Designing a minibinder against Cofilin-1

Target, Cofilin-1: MASGVAVSDGVIKVFNDMKVRKSSTPEEVKKRKKAVLFCLSEDKKNIILEEGKEILVGDVGQTVDDPYTTFVKMLPDKDCRYALYDATYETKESKKEDLVFIFWAPESAPLKSKMIYASSKDAIKKKLTGIKHELQANCYEEVKDRCTLAEKLGGSAVISLEGKPL

Starting binder: GEEEERRRERLREDIRLYIRLARELIREIREYIRRLRNGPENGETEEELEEAREELIEMLAILAVFYRQIAEKARQ

The predicted pose of the binder on its target:
Amino acid sequence: MASGVAVSDGVIKVFNDMKVRKSSTPEEVKKRKKAVLFCLSEDKKNIILEEGKEILVGDVGQTVDDPYTTFVKMLPDKDCRYALYDATYETKESKKEDLVFIFWAPESAPLKSKMIYASSKDAIKKKLTGIKHELQANCYEEVKDRCTLAEKLGGSAVISLEGKPL
Amino acid sequence: GEEEERRRERLREDIRLYIRLARELIREIREYIRRLRNGPENGETEEELEEAREELIEMLAILAVFYRQIAEKARQ
Repeated sequence: MASGVAVSDGVIKVFNDMKVRKSSTPEEVKKRKKAVLFCLSEDKKNIILEEGKEILVGDVGQTVDDPYTTFVKMLPDKDCRYALYDATYETKESKKEDLVFIFWAPESAPLKSKMIYASSKDAIKKKLTGIKHELQANCYEEVKDRCTLAEKLGGSAVISLEGKPL
Repeated sequence: GEEEERRRERLREDIRLYIRLARELIREIREYIRRLRNGPENGETEEELEEAREELIEMLAILAVFYRQIAEKARQ
């Protein structure tokens, strides 16, 4: 079955590491992933962590000025990806931090790629237990707009994303 | 409640995406069928036509999987 793609242990490990909310040393917090991409392995049988495509919490404010803009720039224009993004956002009541599962399926991606990723999405989501927020995006204009992500996080209740007012 | 409404909206989004992709695939299938019918007239080599045939078979297999998944999601 075309949707028989497996989820690698590396993806599950990264997700669990990003989900941890307990106390950590400042050094451990800096190494925590802020954003990662997942892709198909070369043989198309596995979803794997894409090496070299990450933002660390410690990068923000150092080499990364705006983590959401930087994340969007990591998305390829001619292929699909899955992503995890640890969004920091505010409502009038509180500041919040939640993981978002992102399915990037740009129009210029090969049709077979779009179909494999689309049909595999439920399988990867089942392994990412507890994910509450999901964003599907098909073009840069859509995903660049912070309101698009904010709507999935909490709709009109969200007043800022990554420290920037909406 | 809100959780059930979010689940239903995600299912609708999935179904809309799957239908859009299936329509794109059907257009590609039609183009390859036309290509296989007209290939010698259009100057294509036997190798090019055989590659197109293999691609068509794969696209048909993918389409069948997608329709099954659409039906599964519609039942939820």

All structures and effects on binding described here come from a structure prediction model, not from laboratory measurements.

Problem 1. What do p.Glu48Asp and p.Lys73Ala, both in the binder's second helix, do to the starting design? Solution. Predicted affinity is lower, so the starting design remains the baseline, the best design so far. Position 48 has no steady contact with the target as either acid. Binder Lys73, however, forms a salt bridge with target Asp122 that alanine cannot make. Losing that charge pair is the likelier cause, although the mutations are not tested separately.

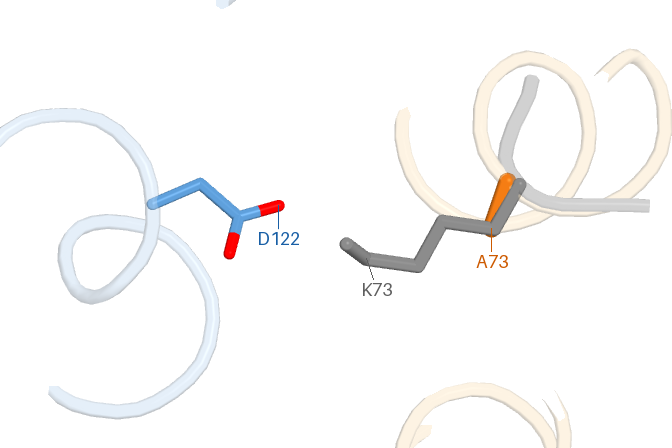
p.Lys73Ala beside target Asp122, with the old side chain in gray, the new one in orange and the target in blue. Each close-up shows one of several predicted models, with close polar atoms joined by dashes; the text follows the consensus of the predictions, so the two can differ.

Problem 2. How does p.Leu17Phe, in the first helix, compare with the baseline? Solution. The modelled interaction gets stronger, and this variant becomes the baseline. Leucine rests against target Phe103 and Gln136, both on strands. Phenylalanine keeps those contacts and also reaches Ala118 on a target helix, suggesting that its broad ring better fills the space between them.

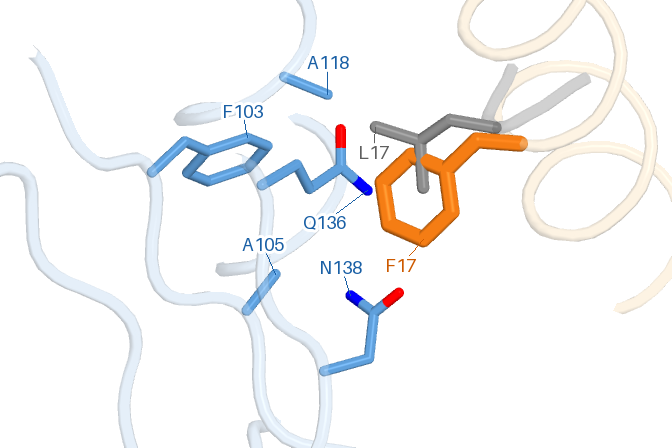
p.Leu17Phe among target Phe103, Ala105, Ala118, Gln136 and Asn138.

Problem 3. What follows from combining p.Glu28Gln in the first helix with p.Phe66Val in the second? Solution. The variant scores about level with the baseline and is set aside. Gln28 settles against target Leu111, which glutamate only grazes. Phe66 lies against target Met115 and Ser119, whereas the smaller valine merely brushes Met115. Other contacts come and go, so gains may offset losses.

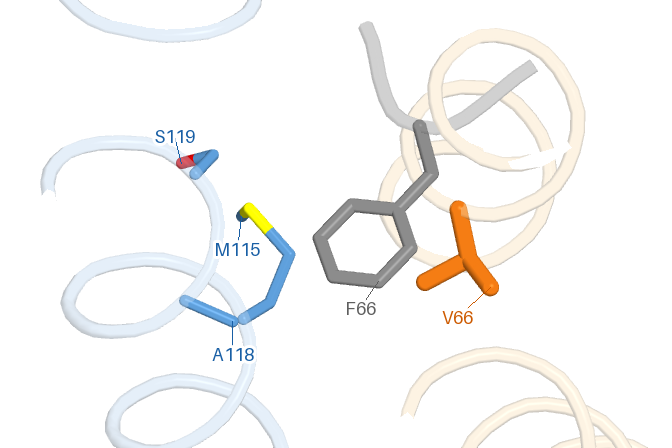
p.Phe66Val with target Met115, Ala118 and Ser119.

Problem 4. How does the binder fare with p.Arg20Lys and p.Leu25Ala in its first helix? Solution. The calculation favors the pair, and both are carried forward. Arg20 hardly reaches target Asn138, while Lys20 forms a salt bridge with target Glu107, despite the like charge of target Lys114 nearby. Ala25 gives up leucine's contact with target Leu111 but keeps Met115, and binder Phe17 now also meets target Ala105. The new charge pair or a closer fit could be responsible; neither mutation can be credited alone.

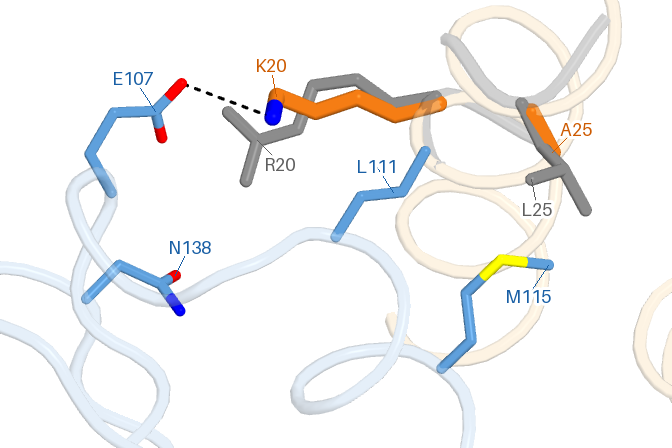
p.Leu25Ala and p.Arg20Lys with target Glu107, Leu111, Met115 and Asn138.

Problem 5. What happens when p.Phe17Tyr and p.Phe66Thr add a hydroxyl group to each helix? Solution. Predicted affinity is essentially unchanged, and the baseline stays. Tyr17 retains the ring's contacts with target Phe103, Ala118 and Gln136 but loses Ala105. Thr66 holds on to target Met115 and lets go of Ser119. Both sites appear to tolerate some polarity.

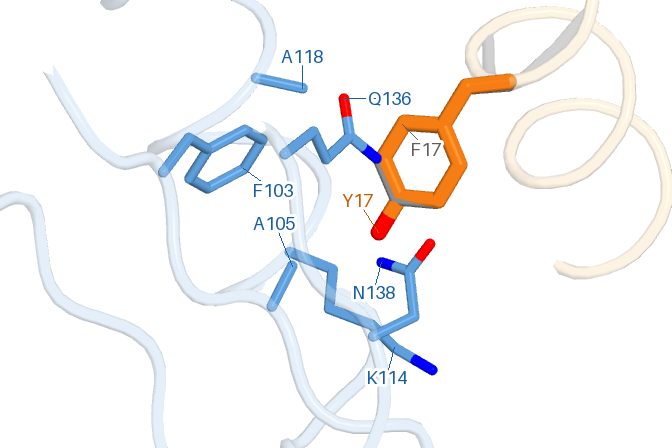
p.Phe17Tyr among target Phe103, Ala105, Lys114, Ala118, Gln136 and Asn138.

Problem 6. Where does a variant with p.Leu21Asp in the first helix and p.Val65Thr in the second stand? Solution. It scores far below the baseline and is dropped. Leu21 nestles among target Leu111, Lys114 and Met115; aspartate still meets Leu111 and Met115 but loses Lys114. Position 65 touches target Ala2 either way. The probable cost is stripping water from a charged carboxylate to place it against a greasy patch. Binder Gln69 also loses its hydrogen bond to the backbone of target Ser119.

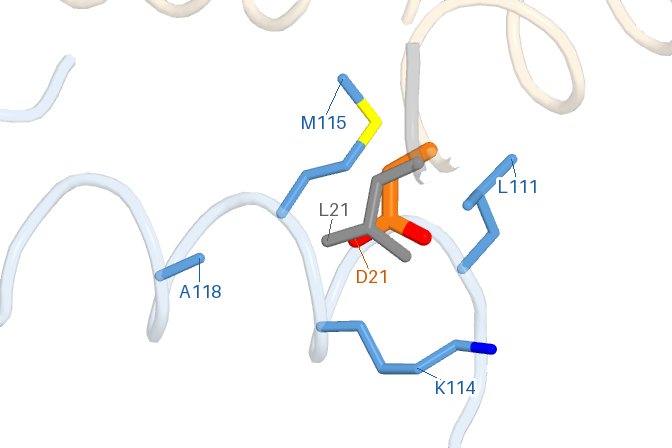
p.Leu21Asp with target Leu111, Lys114, Met115 and Ala118.

Problem 7. What is the effect of p.Leu63Val and p.Lys73Arg in the second helix? Solution. The modelled interaction gets weaker, so neither is kept. Position 63 only skims target Met115 before and after, and arginine preserves the salt bridge to target Asp122. Binder Glu13 even gains one with target Lys152. The contacts do not explain this result.

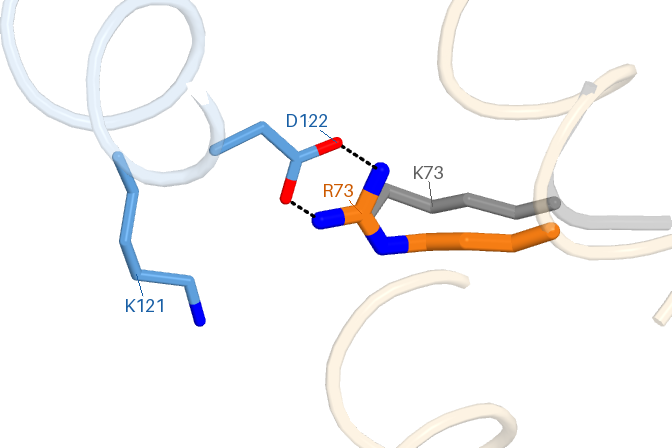
p.Lys73Arg beside target Lys121 and Asp122.

Problem 8. How does the calculation treat p.Leu21Ile in the first helix together with p.Arg68Pro in the second? Solution. The variant is disfavored, and the baseline stands. Isoleucine, branched closer to the backbone, keeps target Lys114 and Met115 but misses Leu111. Proline removes the hydrogen bond from binder Arg68 to the backbone of target Ala2 and may also strain the helix. Either mutation could account for the decline.

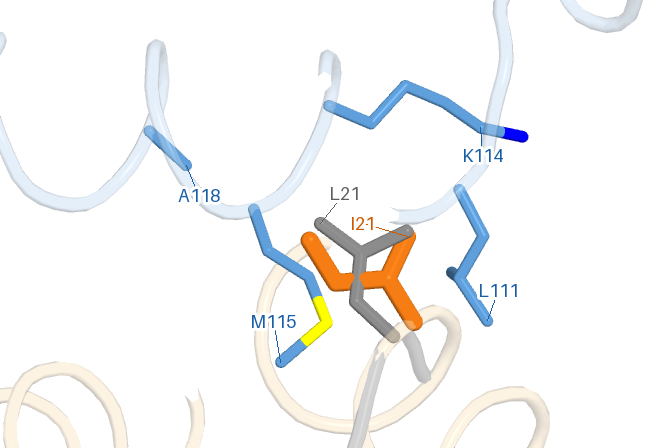
p.Leu21Ile with target Leu111, Lys114, Met115 and Ala118.

Problem 9. What comes of placing a tryptophan in each helix, through p.Tyr18Trp and p.Phe66Trp? Solution. Predicted affinity is lower, and the pair is discarded. Trp18 touches target Ala118 and Ser119 but lacks tyrosine's hydrogen bond to the Ala118 backbone. Trp66 keeps the contacts with target Met115 and Ser119 and adds a hydrogen bond to the Met115 backbone. The lost tyrosine bond, or the bulk of the new rings, may outweigh these gains.

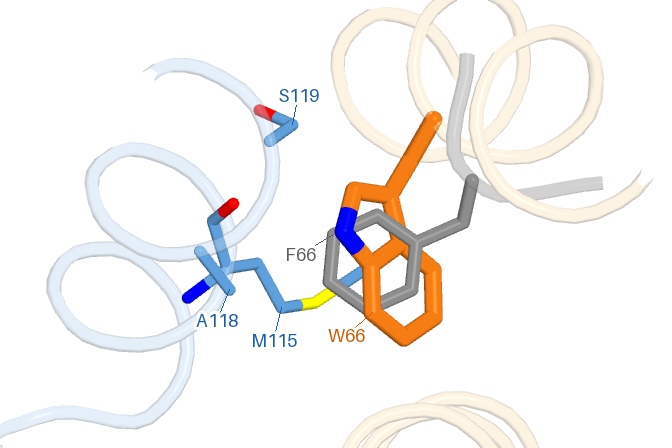
p.Phe66Trp with target Met115, Ala118 and Ser119.

Problem 10. What do p.Ile57Pro and p.Ile62Leu do in the second helix? Solution. The variant scores above the baseline and replaces it. Position 57 makes no lasting target contact in either form. Leu62 keeps isoleucine's contacts with target Lys112 and Met115 and extends to Ile116, although binder Glu58 no longer nestles against Lys112. Wider hydrophobic coverage is a plausible reason, but an effect of proline on the helix's shape cannot be excluded.

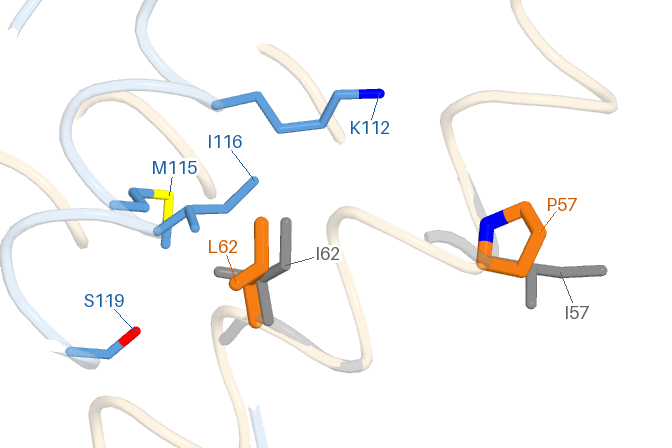
p.Ile62Leu and p.Ile57Pro with target Lys112, Met115, Ile116 and Ser119.

Problem 11. How do p.Glu31Arg in the first helix and p.Val65Ile in the second affect the prediction? Solution. It hardly moves, and neither is adopted. Position 31 has no steady partner on the target with either charge. Val65 grazes target Ser119, and isoleucine adds only glancing contacts with Ala2 and Ser3. A new salt bridge between binder Arg10 and target Glu134 brings no evident net benefit.

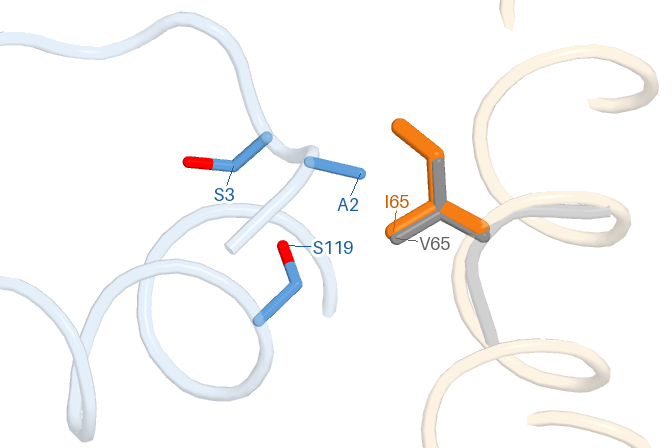
p.Val65Ile near target Ala2, Ser3 and Ser119.

Problem 12. What does p.Phe17His, in the first helix, do by itself? Solution. The modelled interaction is about as strong as before, and Phe17 stays. Histidine keeps target Phe103 and Gln136, loses Ala105 and Ala118, and forms a hydrogen bond with Gln136. That bond, perhaps helped by a new salt bridge from binder Glu24 to target Lys114, may compensate for the smaller ring.

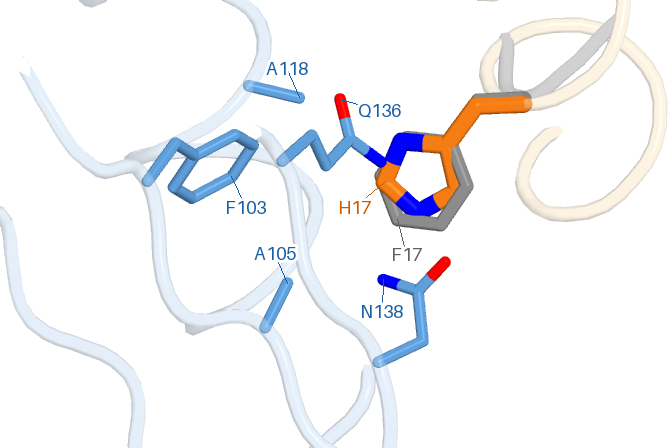
p.Phe17His among target Phe103, Ala105, Ala118, Gln136 and Asn138.

Problem 13. What results when p.Val65Ile is paired with p.Glu5Arg, early in the first helix? Solution. The variant roughly ties with the baseline, which is retained. Neither residue at position 5 steadily engages the target, and Ile65 only brushes target Ser3 and Ser119. Such light contact probably buries too little extra surface to matter.

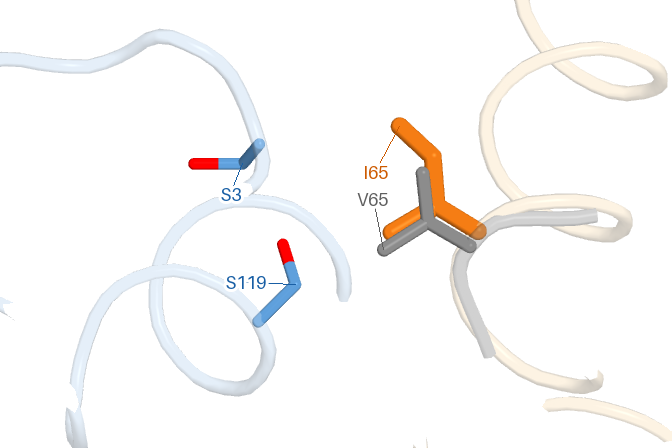
p.Val65Ile near target Ser3 and Ser119.

Problem 14. How does replacing two first-helix acids, by p.Glu13Trp and p.Glu24Thr, turn out? Solution. The calculation disfavors it, so both glutamates remain. Trp13 leans on target Gln136 and Asn138 but forfeits glutamate's salt bridge with target Lys152. Position 24 contacts target Leu111 as either residue. This points to the lost charge pair, though threonine may contribute.

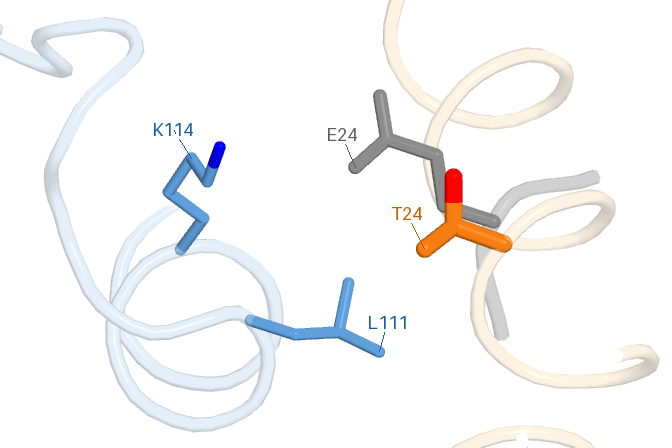
p.Glu24Thr beside target Leu111 and Lys114.

Problem 15. What about replacing two second-helix acids, by p.Glu54Arg and p.Glu58Ile? Solution. Predicted affinity stays about the same, and the baseline is kept. Position 54 has no stable target contact before or after. Glu58 forms a salt bridge with target Lys112, whereas isoleucine lies against that residue. Lysine has a hydrocarbon stem as well as a charged tip, so one kind of contact may substitute for the other.

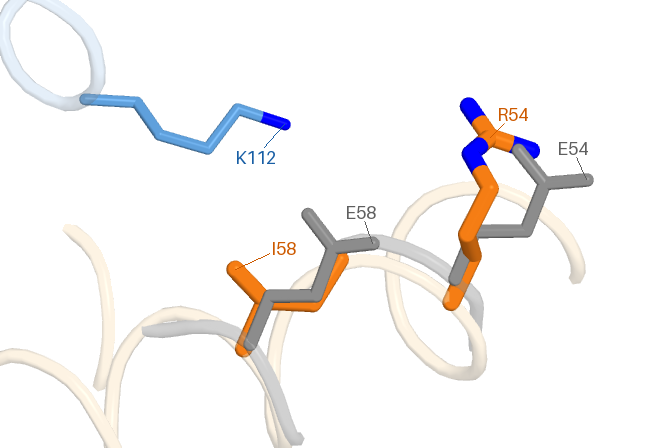
p.Glu58Ile and p.Glu54Arg with target Lys112.

Problem 16. How do p.Glu54Arg and p.Val65Ile perform together in the second helix? Solution. They are neither favored nor disfavored, and are not carried forward. Arg54 finds no steady target partner, while position 65 trades a faint touch on target Ser119 for firmer contact with Ser3. Contact near the end of the target chain seems to add little.

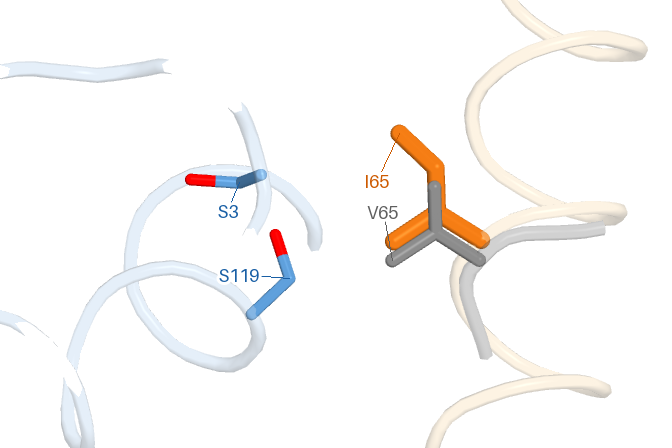
p.Val65Ile alongside target Ser3 and Ser119.

The best design overall carries p.Leu17Phe, p.Arg20Lys, p.Leu25Ala, p.Ile57Pro and p.Ile62Leu. It scores far above the starting design, and its interface is predicted with confidence.

Final binder: GEEEERRRERLREDIRFYIKLAREAIREIREYIRRLRNGPENGETEEELEEAREELPEMLALLAVFYRQIAEKARQ

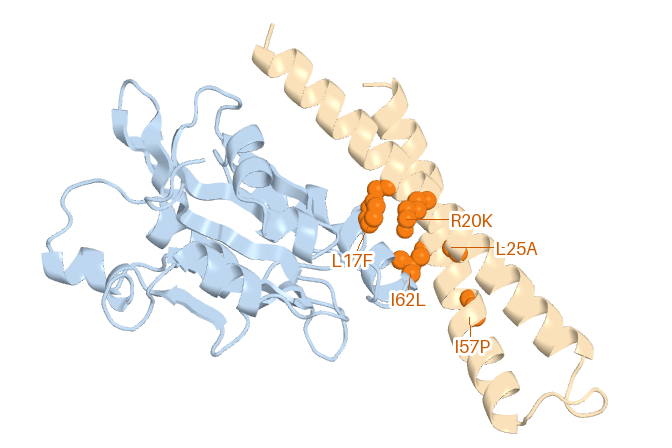
The whole final complex, with the target in pale blue, the binder in pale orange and side chains that differ from the start as orange spheres.

For this target, the predictions favor nonpolar side chains over the helical patch around target Leu111, Met115 and Ile116, notably binder Leu21 and Leu62, with a small Ala25 alongside. They also favor a ring at binder position 17 against target Phe103 and Gln136: phenylalanine outscores leucine, and histidine or tyrosine does about as well as phenylalanine. Around this core, binder Tyr18 and Gln69 form hydrogen bonds to the target backbone. Binder Glu13, Asp14 and Glu55 pair with target Lys152, Lys121 and Lys112, respectively, while binder Lys20 and Lys73 pair with target Glu107 and Asp122. Binder positions 58, 65 and 66 allow some latitude.

The predictions argue most strongly against an acid at binder position 21. They also disfavor variants that remove the salt bridges at 13 or 73, put tryptophan at both 18 and 66, or combine Ile21 with Pro68 or Val63 with Arg73. Most of these lessons come from paired mutations, so the preference for a ring at position 17 is the most directly supported.